Interviewer: The target is an MmcQ/YjbR family DNA-binding protein from Thomasclavelia, with this sequence: MQQCIDGNPYRTRILDYVAERYQSYPQFPWKSAPEHGTLKTAKGKWYGVIMHIPYRSLGIDVDGMTDVCNLKNRPEFIQELIDYKCFYPAYHMNKTYWFTILLDQKLSWKQLQELIDESYRLVSAGK

The starting design is a 70-residue minibinder: QEEKISFEEFASLFMEKADDVNDKMMKLLYKLWVKHGGKKKKILKILEIIFRVAKEKGISYLKLLKRANQ

Where do they meet?

Designer: Mostly on the target's loops. The binder's first helix lies against target W30, W46, H92, M93 and N94. The binder loop that follows reaches target K45, W46, K72 and Y97, and the second helix begins beside target K40, G44 and W46. All structures and effects here are model predictions, untested by experiment. Each candidate is compared with the template, the best design so far.

Interviewer: What does D19F do in the binder's loop?

Designer: It is predicted to leave binding about the same, so the template stays. D19 packs against target Y97 and has a backbone hydrogen bond with target K72. Phenylalanine keeps both and adds a backbone bond with target W98. Backbone bonding needs no particular side chain, which may explain the tolerance.

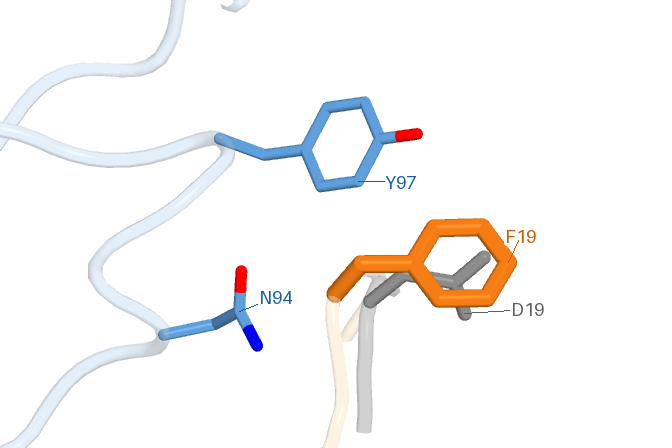
D19F near target N94 and Y97, with the old side chain gray, the new one orange and target residues blue. Dashes in these pictures mark polar contacts in a single prediction; the discussion ignores those that don't recur across predictions.

Interviewer: And A18G, just before it?

Designer: That substitution is predicted to impair binding. A18 only grazes target N94, yet the glycine candidate has no reliable placement on the target. Lost contact explains little; glycine's flexibility may loosen the loop.

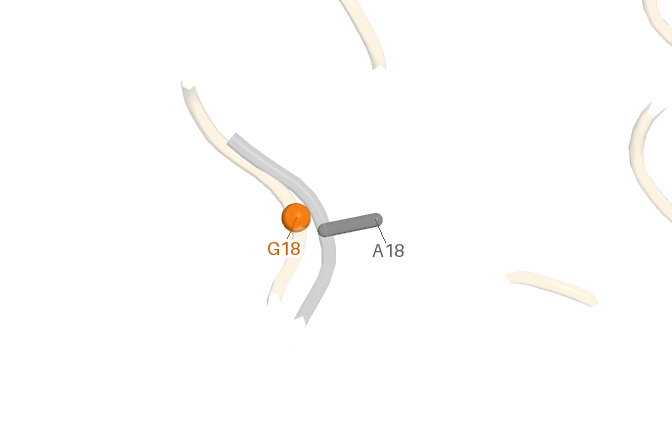
A18G, with no target residue near enough to draw.

Interviewer: What about S12Q with D23I?

Designer: The pair is predicted to impair binding, and the complex becomes uncertain. In the template, S12 rests on target H92. D23, in the second helix, forms a salt bridge with target K40, a hydrogen bond with target W46 and a backbone bond with target G44. Isoleucine cannot supply the charge, a plausible cost, though the substitutions aren't separated here.

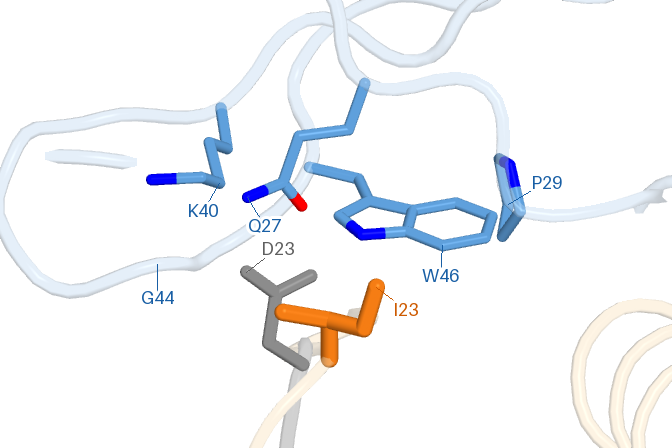
D23I among target Q27, P29, K40, G44 and W46.

Interviewer: How do A18S and M26K fare together?

Designer: They are predicted to impair binding, leaving no dependable pose. A18 is marginal at the interface, while M26, in the second helix, lies against target W30 and W46. Lysine would bring a charge into that hydrophobic contact, close to target K40. That may be unfavorable, but the serine could also contribute.

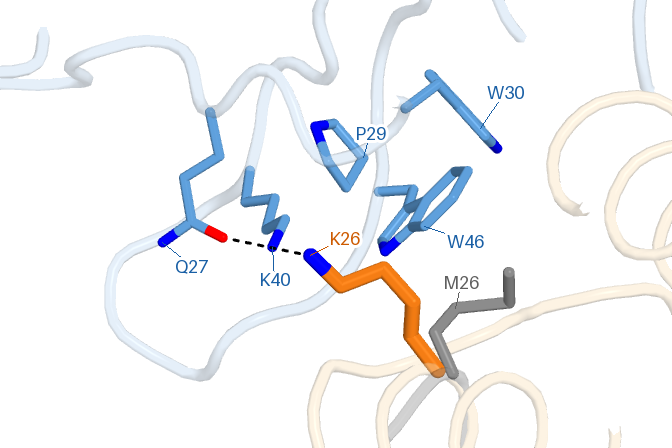
M26K beside target W30, K40 and W46.

Interviewer: Suppose the candidate has E8L in the first helix and V21I in the loop.

Designer: Predicted binding is essentially unchanged, and neither is kept. Leucine leans on target W30 as glutamate does. Isoleucine preserves valine's packing and backbone-to-backbone hydrogen bond with target W46. The added hydrophobic bulk finds no new partner.

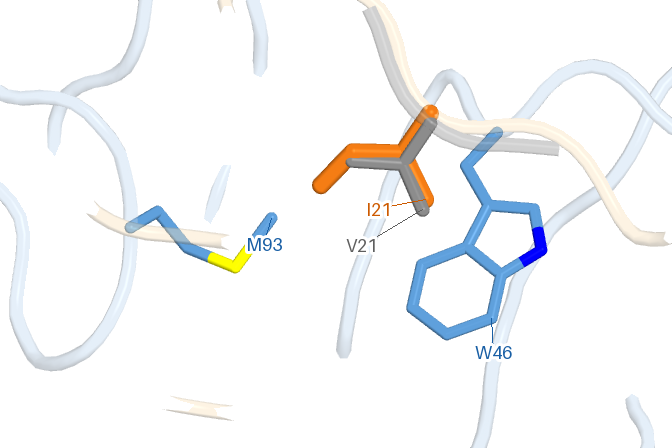
V21I next to target W46 and M93.

Interviewer: What happens with D23V alone?

Designer: It is predicted to impair binding, and the binder has no clear placement. Valine can neither pair with the positive charge of target K40 nor accept a side-chain hydrogen bond from target W46. Since nothing else changes, this suggests the aspartate matters, and that D23I could have been costly too.

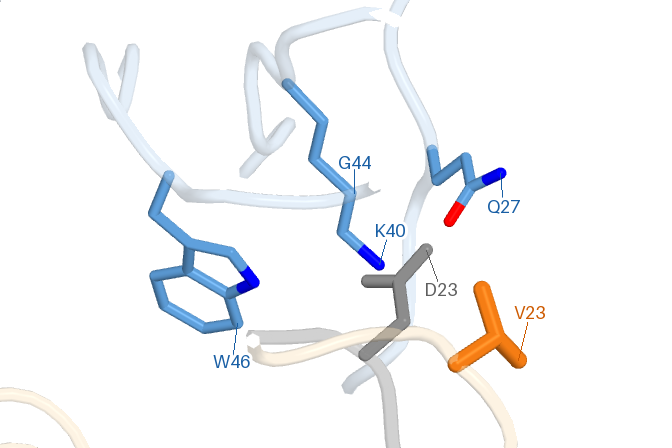
D23V with target Q27, K40, G44 and W46.

Interviewer: And E8Y plus M15W, both in the first helix?

Designer: Together they are predicted to impair binding, with no trustworthy pose. E8 touches target W30, while M15 nestles among target W30, W46 and M93 and bonds backbone to backbone with target N94. A rigid tryptophan may not fit where flexible methionine does, although I can't rule out the tyrosine.

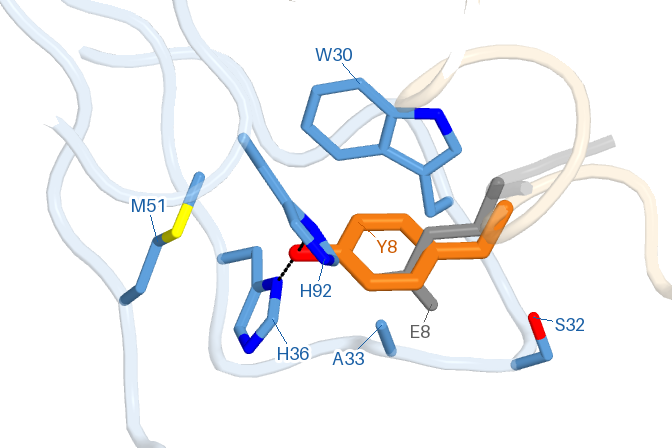
E8Y near target W30, S32, A33 and H36.

Interviewer: What does L13A do in that helix?

Designer: Binding is predicted to stay about level, so the template stands. Neither leucine nor alanine makes lasting contact with the target here.

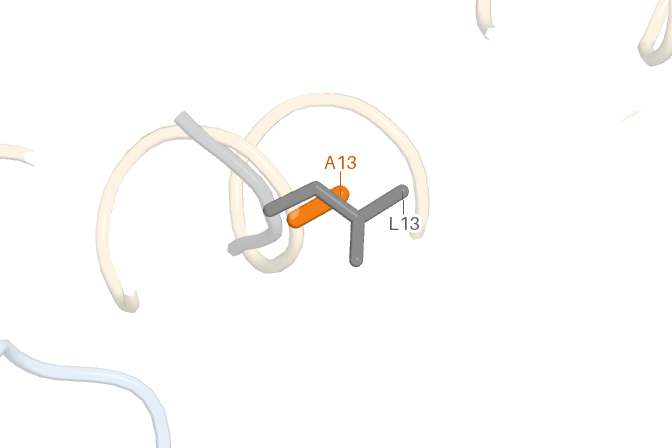
L13A, with no target residue within drawing range.

Interviewer: How about D19E with M26I?

Designer: This candidate is predicted to improve binding and becomes the template. E19 retains the contacts with target Y97 and K72 and gains a backbone bond with target W98. I26 stays against target W46 but lacks methionine's contact with target W30. D19F also reaches W98 without a predicted benefit, so that bond is an incomplete explanation, and the credit belongs to the pair.

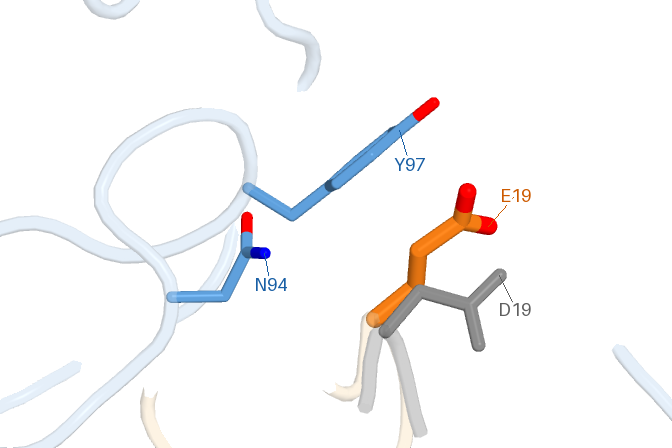
D19E beside target N94 and Y97.

Interviewer: Take E8D, S12L, V21G and N22D together.

Designer: The set is predicted to impair binding, and its placement is unresolved. In the template, E8 touches target W30 and now hydrogen-bonds with target S32, S12 meets target H92, and N22 brushes target G44, K45 and W46. V21 packs against target W46. Glycine removes that side chain and may slacken the loop, making it a suspect, though no substitution is isolated.

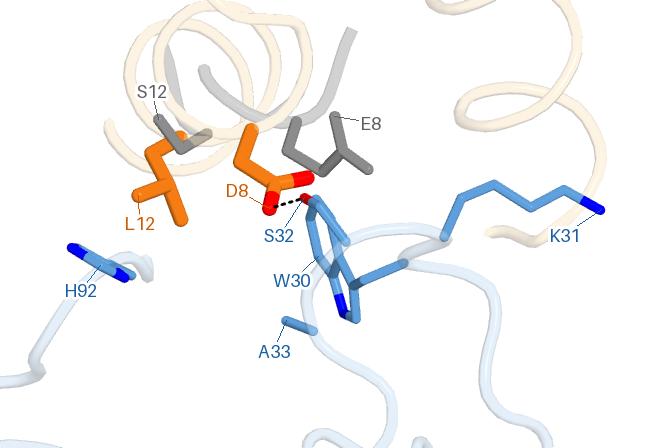
E8D and S12L near target W30, K31, S32 and H92.

Interviewer: What about S12F, L13A, K57E and L64A?

Designer: The combination is predicted to improve binding, and all four enter the template. Where serine touches only target H92, F12 also reaches target M51, a surface that could suit a broad hydrophobic ring. Binder E16 gains a hydrogen bond with target H92 but loses its backbone bond with target N94, and binder M15 loses contact with target W30. Position 13, along with 57 and 64 in the third and fourth helices, has no sustained target contact. F12 is the likeliest contributor, but that is an inference.

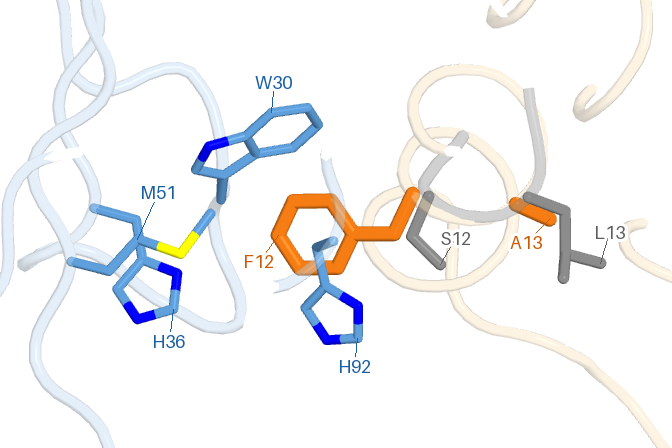
S12F and L13A, with target W30, H36, M51 and H92.

Interviewer: And E8D paired with E16I?

Designer: They are predicted to impair binding severely, and no convincing pose remains. Template E8 touches target W30 and hydrogen-bonds with target S32 and H36, while E16 packs against and hydrogen-bonds with target H92. Aspartate keeps the charge with less reach. Isoleucine gives up side-chain hydrogen bonding and is less favorable in a helix, so I suspect E16I more, without a separate test.

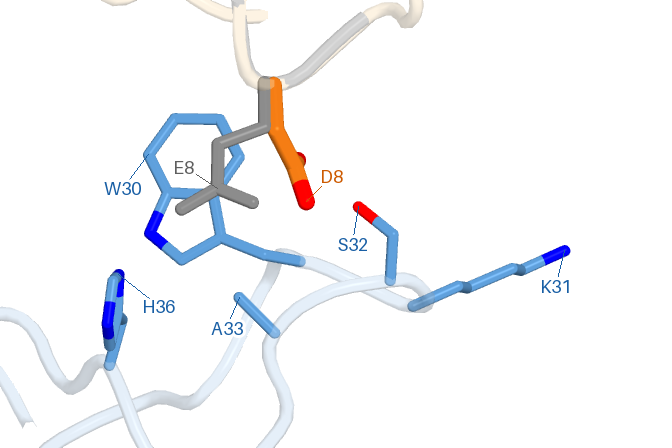
E8D laid onto the template's pose, near target W30, K31, S32 and H36.

Interviewer: What comes of E8I, F12E, E19N and D23G?

Designer: These are predicted to impair binding greatly, leaving the pose in doubt. Isoleucine cannot reproduce E8's side-chain bonds with target S32 and H36. Glutamate puts a charge where F12 meets target M51 and H92, and asparagine shortens the residue against target Y97. Glycine removes D23's salt bridge with target K40. Several of these could be responsible.

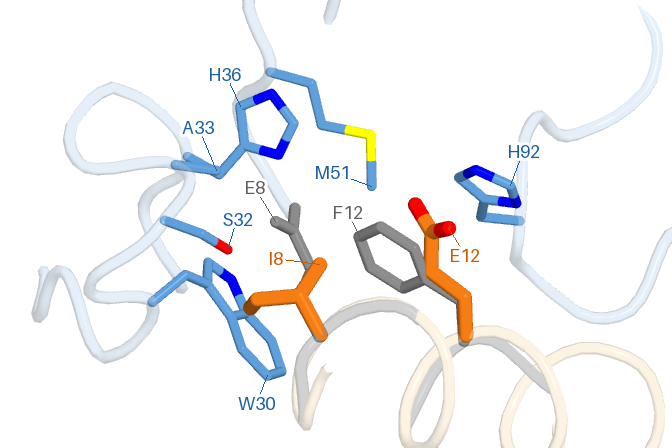
E8I and F12E laid onto the template's pose, near target W30, S32, M51 and H92.

Interviewer: How do E8Q and E19Q compare with the template?

Designer: They are predicted to make little difference to binding and aren't adopted. Q8 keeps target W30 and the bond with S32, losing the one with H36. Q19 keeps the contacts with target K72, Y97 and W98, and binder F12 picks up target W30. Neither negative charge seems essential, perhaps because glutamine has similar reach and still forms hydrogen bonds.

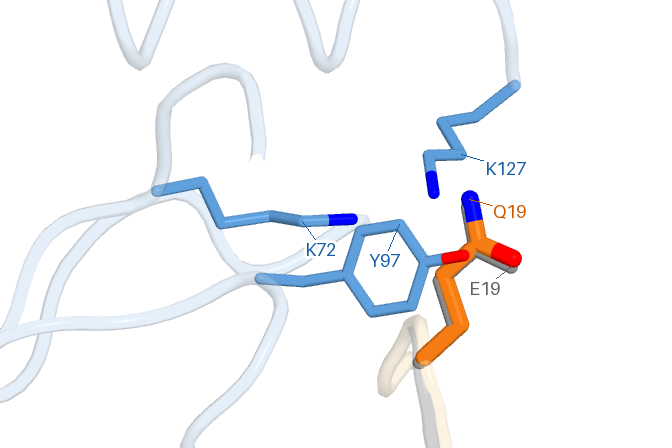
E19Q with target K72, Y97 and K127.

Interviewer: And a candidate with E8D, F12L, N22D and E48R?

Designer: It is predicted to impair binding. D8 holds target W30 and S32 but not H36. L12 keeps target H92 and loses M51, and binder E16's hydrogen bond with target H92 disappears. D22 touches target K45 as asparagine does, and position 48, in the third helix, stays clear of the target. Binder M15 regains target W30, and binder D20 gains a salt bridge with target K127, evidently without compensating. Losing the ring at 12 is a possible cause.

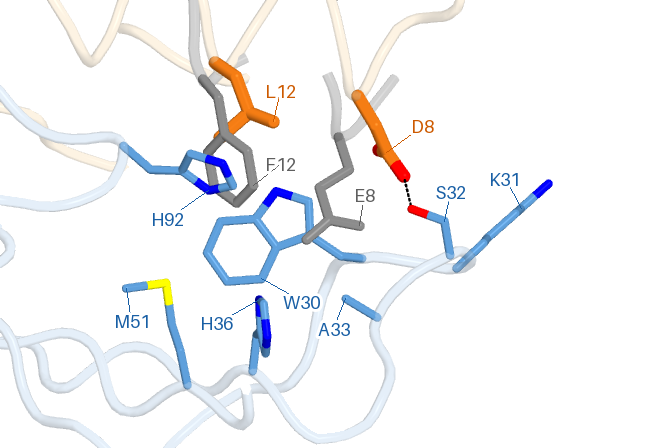
E8D and F12L near target W30, S32, H36, M51 and H92.

Interviewer: What does F12M do by itself?

Designer: That is predicted to impair binding. Methionine touches target M51 and H92 just as phenylalanine does, so the contacts don't explain it. A flat, rigid ring may fit this surface better than a flexible chain, which would agree with the leucine candidate.

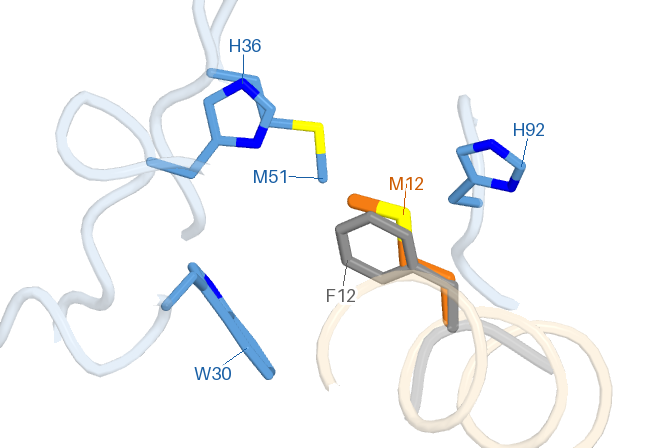
F12M among target W30, H36, M51 and H92.

Interviewer: And its neighbor, A11M?

Designer: A11M is predicted to improve binding and joins the template. Alanine already touches target W30, but methionine offers the indole ring more hydrophobic surface. Binder F12 and M15 now contact W30 as well, so the gain probably comes from fuller packing around that tryptophan.

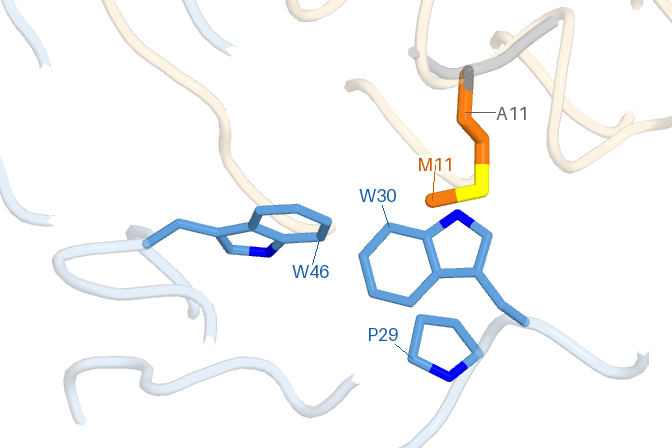
A11M beside target P29, W30 and W46.

Interviewer: What about K41R, in the binder's third helix?

Designer: No real change in binding is predicted, so lysine stays. The substitution preserves the charge, and neither residue makes persistent contact with the target.

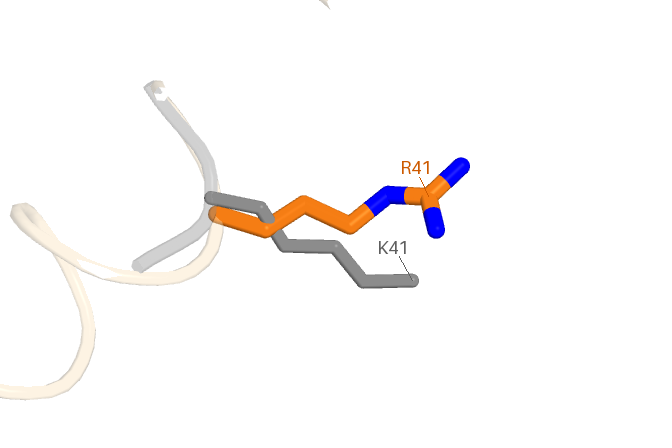
K41R, with no target residue close enough to show.

Interviewer: How does E8D fare alone?

Designer: It is predicted to improve binding and is kept. E8 packs against target W30 and S32 and hydrogen-bonds with S32. Aspartate keeps the W30 contact and that bond, and adds hydrogen bonds with the backbone of target K31 and S32. The shorter side chain seems to place its carboxylate well for this loop. The earlier candidates with E8D may have suffered from their other substitutions, though they also lack M11.

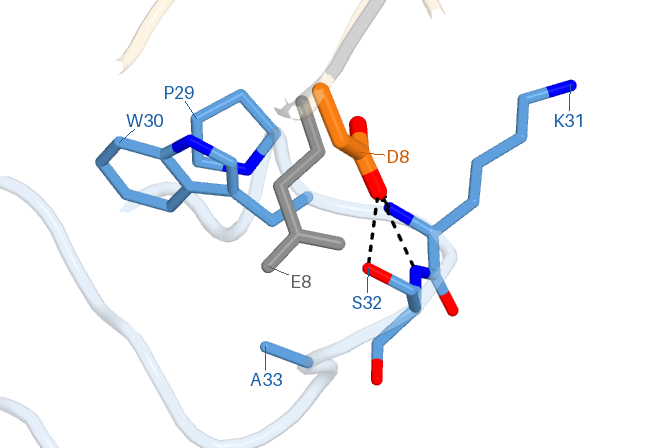
E8D against target P29, W30, K31, S32 and A33.

Interviewer: Which design is best overall?

Designer: That candidate, which carries E8D, A11M, S12F, L13A, D19E, M26I, K57E and L64A. It is predicted to bind far better than the starting design, with a confidently modelled interface. Its sequence is: QEEKISFDEFMFAFMEKAEDVNDKMIKLLYKLWVKHGGKKKKILKILEIIFRVAKEEGISYLKALKRANQ

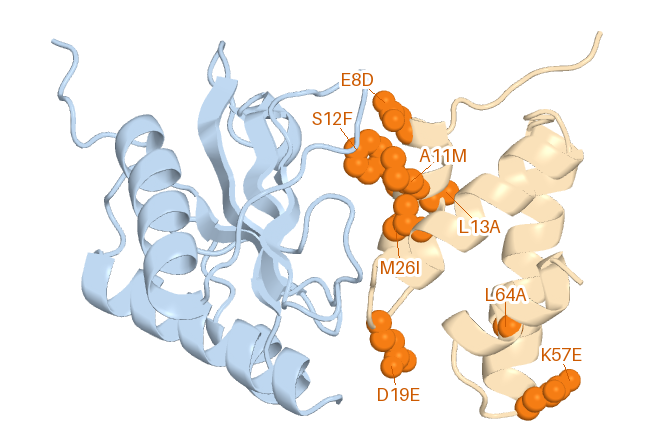
The whole final complex, with the target pale blue, the binder pale orange and side chains that differ from the start as orange spheres.

Interviewer: So what does this target want from a binder?

Designer: The predictions favor hydrophobic packing around its exposed tryptophans, bordered by well-placed polar groups. Binder M11, F12 and M15 cover target W30, while binder M15, V21 and I26 meet target W46. Position 12 does best with an aromatic ring, which also touches target H92.

Among the polar residues, they favor aspartate at 23 for target K40 and W46 and, in the final setting, aspartate at 8 for the target's K31 and S32 loop. Binder E16 bonds with target H92, and binder D20 pairs with target K72, though neither is tested alone. Position 19 is more tolerant, probably because its hydrogen bonds involve the backbone.

They disfavor glycine at 18, valine at 23 and methionine at 12. With less certainty, since these come in combinations, they also argue against tryptophan at 15, isoleucine at 16, glycine at 21 and a charge at 12 or 26.